Researcher: The target is the DUF7479 domain-containing protein from Archaea: MDAKFSDSVKELIGSRGLKLDDVIDVINTAESSKRKINDGSKNLAKKRIGEATIYAVYDNDGNVETAYSHRMVLGDLQKTTDEPDPTNWVCVSCNEKAVVGTVLMTYMGITRSGPAVVCEKCGDAWVEEYLAINTIAAAEGLFEKKKA

The starting binder is a nanobody, numbered sequentially along its chain: QVQLVETGGGLVQPGGSLRLSCTASGFTSKIDNMRWVRQAPGKGLEWLSGINIDLNYPTYADSVKGRFTISRDNAKNTLYLQMNSLQPDDTAVYFCAADVYDEDYPDYFGGIETYWGQGTQVTVSS

Computed backbone of the complex, before any changes:
């Protein structure tokens, strides 16, 4: 699959400090390994590259919609919710519906539970864009502060 | 009065071991996480290890995995760092930190307030 980027998507990715080559790597890795979730029209893939987990959202033709990242390391699945799931995410490698749940998240030695889309079969987890760029980014900023 | 007091630093030869202690006192709110962080001469802060208290969940930076072990004694309200196979580049001031969670914050990662000790010097030299 050849990843395709519009000018506006390239600008968005650049504004987030991400490299296009890394986003392409995320996509290529997910297409070969099947470590992604799919809702019928789009894919959400992830890969840990350096000190960040980088995500790509792309349609089945390889058109990239967005990419984002977080520095928190995702850990063990803690629980799943019985709330109605507003998305149709399917874990592609397991062919199982992915559900909203919580996983452990660690940054700079601080570990807490955080929400994610999880596959109960393999235990893998994905963080959606809104959470990554707002809530997690704010938390990472707070964790980085020190008291002189 | 909230206090974190580190002890156990000192001079050790390469390959040696030290155990650092950090005793917490005066906290009125529950401590969520405790951490070890170091600062080598002329460098910034480097986190080394942390533990989530309720989960008893330790984590380590890659640079110290396999050599350092974090643990705690709840009865003494004391955090430990066992440091083995010490090398000259482990020379630093080692700080204990305690992260207190503000229950009024609405998010999973909300109002974390961090308290620091004064640090203890570790020197690894022949």
């Amino acid at each position: 699959m050849d990843a395709k980027f519009s000018d506006s998507v390239k600008e968005l990715i650049g504004s987030r400090g991400l490299k296009l080559d890394d986003v392409i790597d995320v996509i290529n890795t997910a297409e070969s390994s099947k470590r992604k979730i799919n809702d019928g029209s789009k894919n959400l893939a992830k890969k840990r590259i350096g000190e960040a987990t980088i995500y790509a959202v792309y349609d089945n033709d390889g058109n990239v919609e967005t990419a984002y990242s977080h520095r928190m390391v995702l850990g063990d699945l803690q629980k799943t919710t019985d709330e109605p799931d507003p998305t149709n995410w399917v874990c592609v490698s397991c062919n199982e519906k992915a559900v909203v749940g919580t996983v452990l998240m660690t940054y700079m030695g601080i570990t807490r539970s955080g929400p994610a889309v999880v596959c109960e079969k393999c235990g893998d987890a994905w963080v959606e864009e809104y959470l990554a760029i707002n809530t997690i980014a704010a938390a990472e900023g707070l964790f980085e502060k020190k008291k002189a | 009065q909230v206090q974190l007091v580190e002890t156990g630093g000192g001079l050790v030869q390469p390959g040696g071991s030290l155990r650092l202690s950090c005793t917490a006192s005066g906290f009125t709110s529950k401590i969520d996480n405790m951490r070890w962080v170091r600062q080598a001469p002329g460098k910034g802060l480097e986190w080394l290890s942390g533990i989530n208290i309720d989960l008893n969940y330790p984590t380590y930076a890659d640079s110290v995995k396999g050599r350092f072990t974090i643990s705690r004694d709840n009865a003494k309200n004391t955090l430990y760092l066992q440091m083995n196979s010490l090398q000259p580049d482990d020379t630093a001031v080692y700080f204990c930190a305690a992260d207190v969670y503000d229950e009024d914050y609405p998010d999973y990662f909300g109002g974390i307030e961090t308290y620091w000790g004064q640090g203890t010097q570790v020197t690894v030299s022949s």

Modeller: Every structure and outcome here is a computed prediction, not a laboratory measurement.

Researcher: The first trial is T59S/T114S. Binder Thr59, in CDR2, rests against target Thr106, and Thr114, in CDR3, grazes target Lys147. What would you expect from these changes?

Modeller: Expect stronger binding, probably, so this becomes the working design. Ser59 lightly touches target Thr106, Gly109 and Thr111, and Ser114 brushes target Lys147 and Ala148. Such faint contacts don't explain the gain, and neither change can be credited alone.

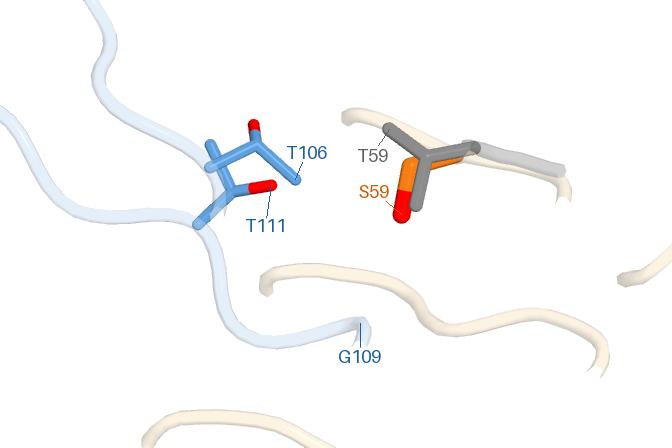
T59S beside target Thr106, Gly109 and Thr111, with the old side chain gray, the new one orange and target residues blue. Each close-up shows one of several predicted models, with close polar atoms joined by dashes; some don't hold up in repeat predictions, and the text doesn't count them.

Researcher: Binder Tyr115, in CDR3, has no lasting target contact. Would the Y115A variant lose grip?

Modeller: No, its predicted grip tightens, and Y115A joins the working design. Ala115 has no lasting contact either, but binder Tyr105 now meets target Leu142. Binder Trp47 gains a hydrogen bond to target Met108's backbone, and binder Phe109 a backbone hydrogen bond to target Arg112, while binder Asp107 and Tyr108 leave target Thr135 and Pro115. Removing the ring may let CDR3 settle differently.

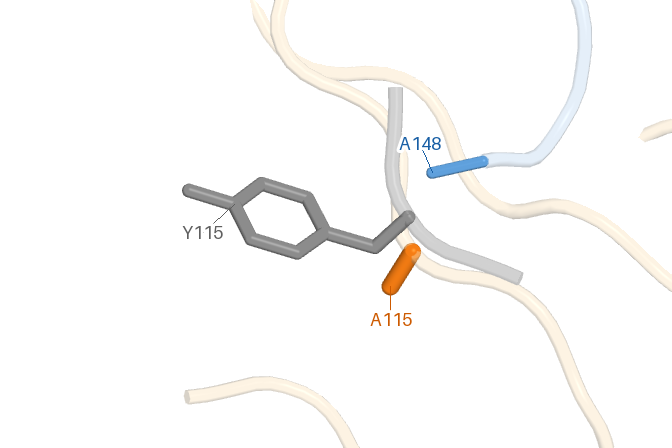
Y115A with target Ala148.

Researcher: Binder Tyr57, in CDR2, lies against target Leu104 and Thr111. Phe109, in CDR3, nestles among target Met72, Met105, Arg112, Ser113, Gly114, Thr135 and Ala139. What happens with Y57R/F109W?

Modeller: Predicted binding gets much weaker, so the pair is dropped. No reliable bound structure emerges. Arginine's charge may sit poorly beside leucine, or tryptophan may overfill a largely nonpolar pocket, but their effects can't be separated.

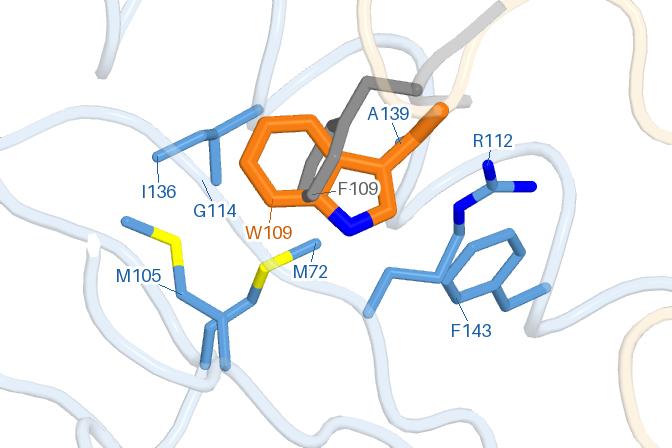
F109W among target Met72, Met105, Arg112, Ala139 and Phe143.

Researcher: In CDR3, Tyr101 leans on target Arg112, while Gly110 skims target Arg112, Ala139, Leu142 and Phe143. Would Y101P/G110A count as affinity-maturing?

Modeller: No, it sharply erodes predicted affinity and isn't kept. Pro101 hardly reaches target Arg112. Binder Ala110 gains a backbone hydrogen bond to that arginine, but the contacts that arrived with Y115A disappear. Either the lost ring or a stiffer loop could be responsible.

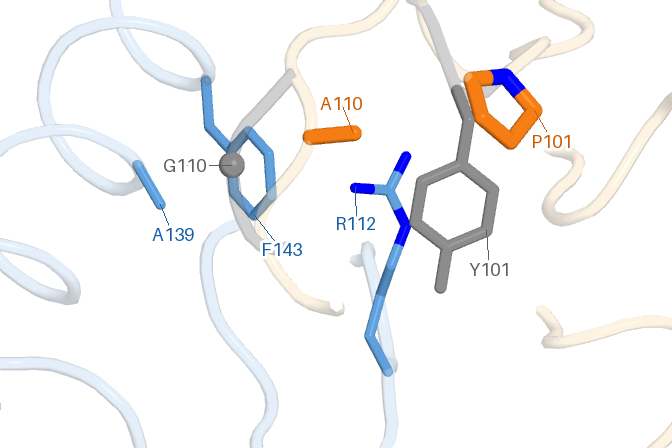
Y101P/G110A with target Arg112, Ala139 and Phe143.

Researcher: What would you expect from Y101P alone, replacing the ring that lies on target Arg112?

Modeller: Expect much weaker binding, so Tyr101 stays. Pro101 only grazes the arginine, and binder Phe109 leaves target Ser113, though binder Tyr108 picks up target Pro115. An aromatic ring suits arginine's flat, charged end, and proline probably sacrifices that pairing while constraining the backbone.

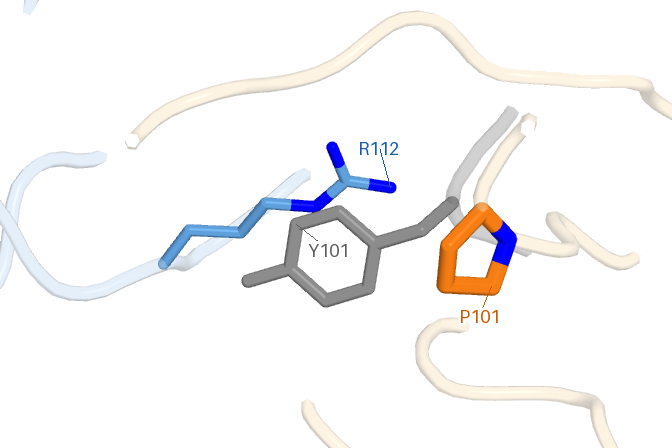
Y101P beside target Arg112.

Researcher: G110R replaces the binder glycine that skims target Arg112 and the helical Ala139, Leu142 and Phe143. Would that variant lose grip?

Modeller: Yes, its modelled grip loosens greatly, and it is set aside. Arg110 makes a backbone hydrogen bond to target Arg112, but binder Phe109 loses its own, and binder Tyr101 and Tyr105 come away from target Arg112 and Leu142. A long, positive side chain probably fits badly between another arginine and a nonpolar surface.

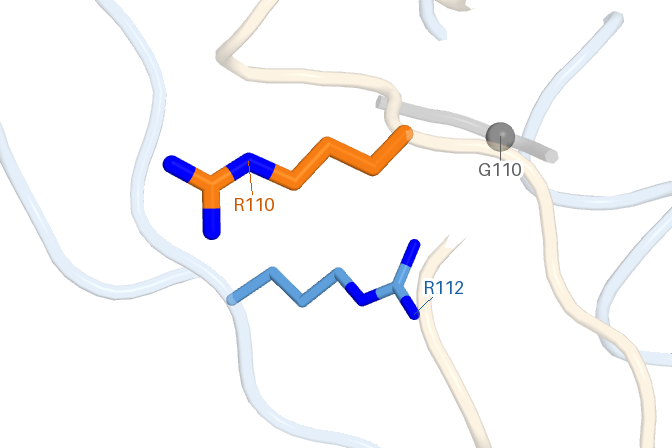
G110R near target Arg112, with the old binder laid onto the new pose.

Researcher: In CDR2, Gly50 just reaches target Gly109, and Asn52 sits against target Thr111, hydrogen-bonding to its backbone. What happens if we go with G50Q/N52S?

Modeller: Computed binding gets far weaker, and the working design stands. The binder can't be placed with confidence. Glutamine may crowd the target loop, or serine may be too short to reach the strand's backbone.

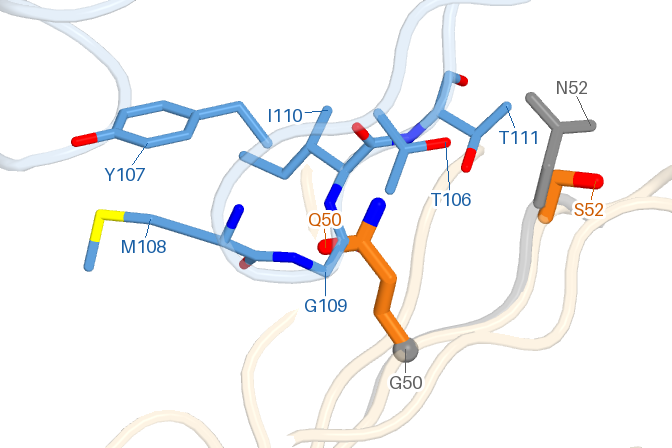
G50Q/N52S laid onto the earlier design's pose, beside target Thr106 through Thr111.

Researcher: G110A alone adds just a methyl group where the binder brushes target Arg112 and the helix. Would that mature affinity?

Modeller: No, predicted affinity falls, so Gly110 stays. Ala110 forms a backbone hydrogen bond to target Arg112 as binder Gly111 loses one. Binder Ile112 trades contact with target Leu142 for a backbone hydrogen bond to target Lys146, and binder Phe109 leaves target Ser113. The loop seems to need glycine's small size or flexibility.

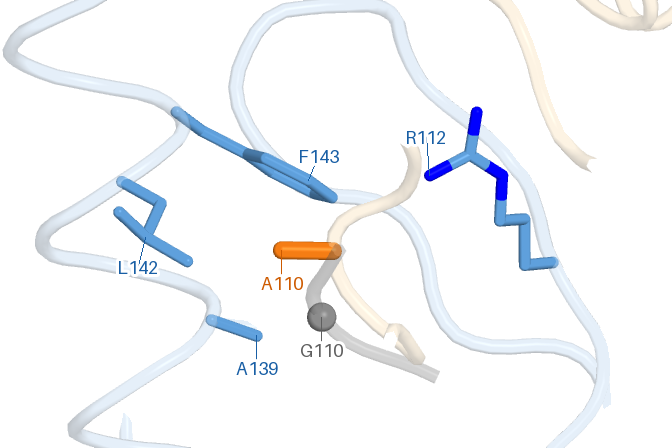
G110A with target Arg112, Ala139, Leu142 and Phe143.

Researcher: L55I/G110S changes that same glycine along with Leu55, in CDR2, which rests on target Leu104. What would you expect?

Modeller: Expect weaker binding, likely, and neither change is kept. Ile55 still meets target Leu104, but Ser110 has no steady contact. Binder Tyr101 and Tyr105 lose their packing, and binder Phe109 its hydrogen bond. Given the other glycine replacements, I suspect G110S, although it isn't isolated here.

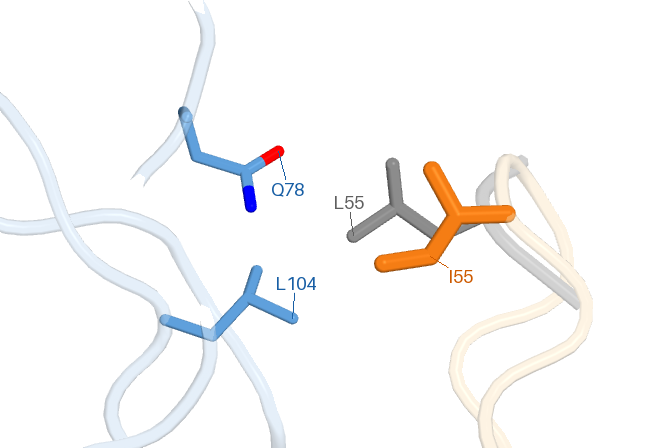
L55I beside target Gln78 and Leu104.

Researcher: Binder Tyr108, in CDR3, makes only glancing contact with target Arg112. Would the Y108P variant lose grip?

Modeller: Yes, its predicted grip loosens a great deal, so it is dropped. Pro108 brushes target Ser113, Gly114 and Pro115, while binder Asn52, Tyr105 and Phe109 lose their packing against target Thr111, Leu142 and Ser113, respectively. Tyrosine may support the loop's shape despite touching little.

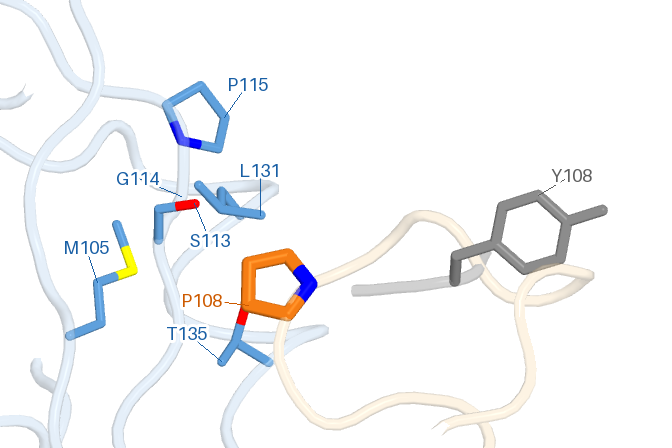
Y108P near target Ser113, Gly114 and Pro115, with the old binder laid onto the new pose.

Researcher: Binder Asn33, in CDR1, lies against target Ile110 and hydrogen-bonds to target Thr111's backbone. What happens to binding with N33M?

Modeller: It is predicted to get much weaker, so Asn33 stays. There is no dependable bound structure to inspect, but methionine is longer and lacks the amide, so it probably can't pair with the target strand as asparagine does.

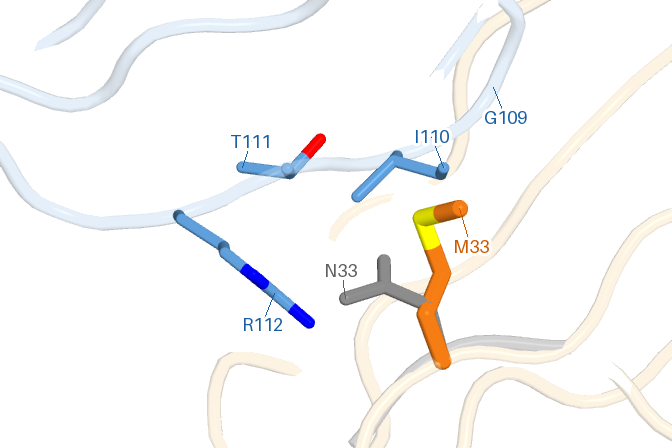
N33M laid onto the earlier design's pose, beside target Gly109 through Arg112.

Researcher: Binder Met34, in CDR1, has no regular target contact, while Tyr105, in CDR3, leans on target Leu142. Would M34T/Y105L be affinity-maturing?

Modeller: No, computed affinity drops steeply, and the pair is discarded. The binder's placement becomes uncertain. Met34's position usually faces a nanobody's core, so threonine might unsettle CDR1, or leucine might cover the target helix less well than a ring.

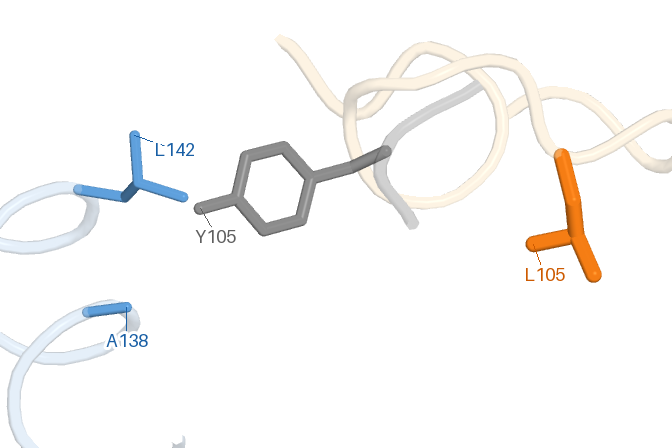
Y105L laid onto the earlier design's pose, near target Ala138 and Leu142.

Researcher: Y101A trims the binder's ring on target Arg112 to a methyl group. What would you expect?

Modeller: Expect weaker binding, likely, leaving the working design as it is. Ala101 scarcely touches the arginine. Binder Tyr108 gains target Gly114 and Pro115, but binder Trp47 loses its hydrogen bond, and binder Asn52 and Phe109 lose some packing. Since alanine and proline both hurt, the ring itself probably matters, with proline's rigidity adding a further cost.

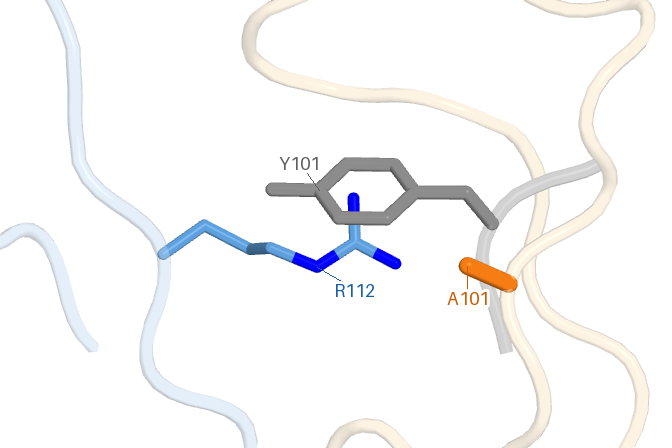
Y101A beside target Arg112.

Researcher: Y108D puts an acid where the binder's tyrosine grazes target Arg112. Would it lose grip?

Modeller: Yes, its modelled grip is far looser, so Tyr108 stays. Asp108 makes no lasting contact, even with that arginine. Binder Trp47 loses its hydrogen bond, and binder Tyr105 and Phe109 leave target Leu142 and Ser113. As with proline, losing the ring may disturb CDR3's shape.

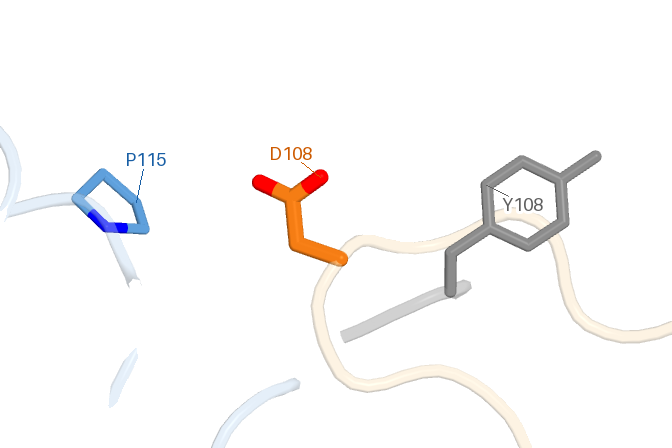
Y108D with target Pro115.

Researcher: In CDR1, Asn33 and Arg35 hydrogen-bond to the backbone of target Thr111 and Met108, respectively. Both touch target Ile110, and Arg35 also meets target Gly109. What happens with N33S/R35S?

Modeller: Predicted binding gets much weaker, and the pair isn't kept. No trustworthy bound arrangement appears. Serines are probably too short to make those bonds, though either change could dominate.

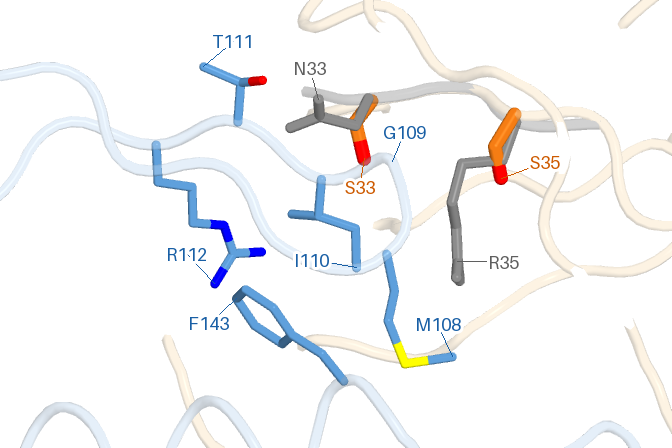
N33S/R35S laid onto the earlier design's pose, near target Met108 through Thr111 and Phe143.

Researcher: Which design is best overall?

Modeller: The one carrying T59S/T114S/Y115A: QVQLVETGGGLVQPGGSLRLSCTASGFTSKIDNMRWVRQAPGKGLEWLSGINIDLNYPSYADSVKGRFTISRDNAKNTLYLQMNSLQPDDTAVYFCAADVYDEDYPDYFGGIESAWGQGTQVTVSS

It is predicted to bind far better than the start, with moderate confidence in the interface.

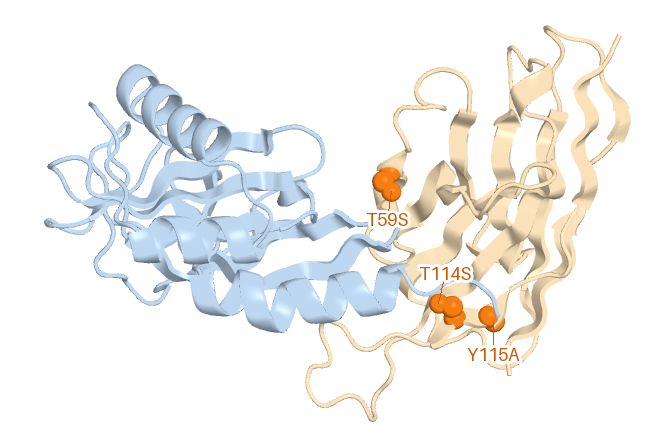
The final complex, target pale blue and binder pale orange, with side chains that differ from the start as orange spheres.

Researcher: What does this target want from a binder?

Modeller: The predictions favor side chains that hydrogen-bond to the target's backbone: binder Arg35 and Trp47 at target Met108, and the amides of binder Asn33 and Asn52 at target Thr111. Target Arg112 takes a salt bridge from binder Asp32, a ring from binder Tyr101, and backbone hydrogen bonds from binder Phe109 and Gly111.

They also favor nonpolar cover. Binder Phe109 sits among target Met72, Met105 and Ala139, binder Tyr105 and Ile112 cover the helix around target Leu142, and binder Leu55 and Tyr57 meet target Leu104.

The predicted gains come from smaller side chains at binder positions with modest or no contact: serines at 59 and 114, taken together, and alanine at 115. The predictions argue against replacing the binder's backbone-gripping residues, removing its rings at 101 or 108, or adding a side chain at 110. Light contact alone doesn't make a position safe to change.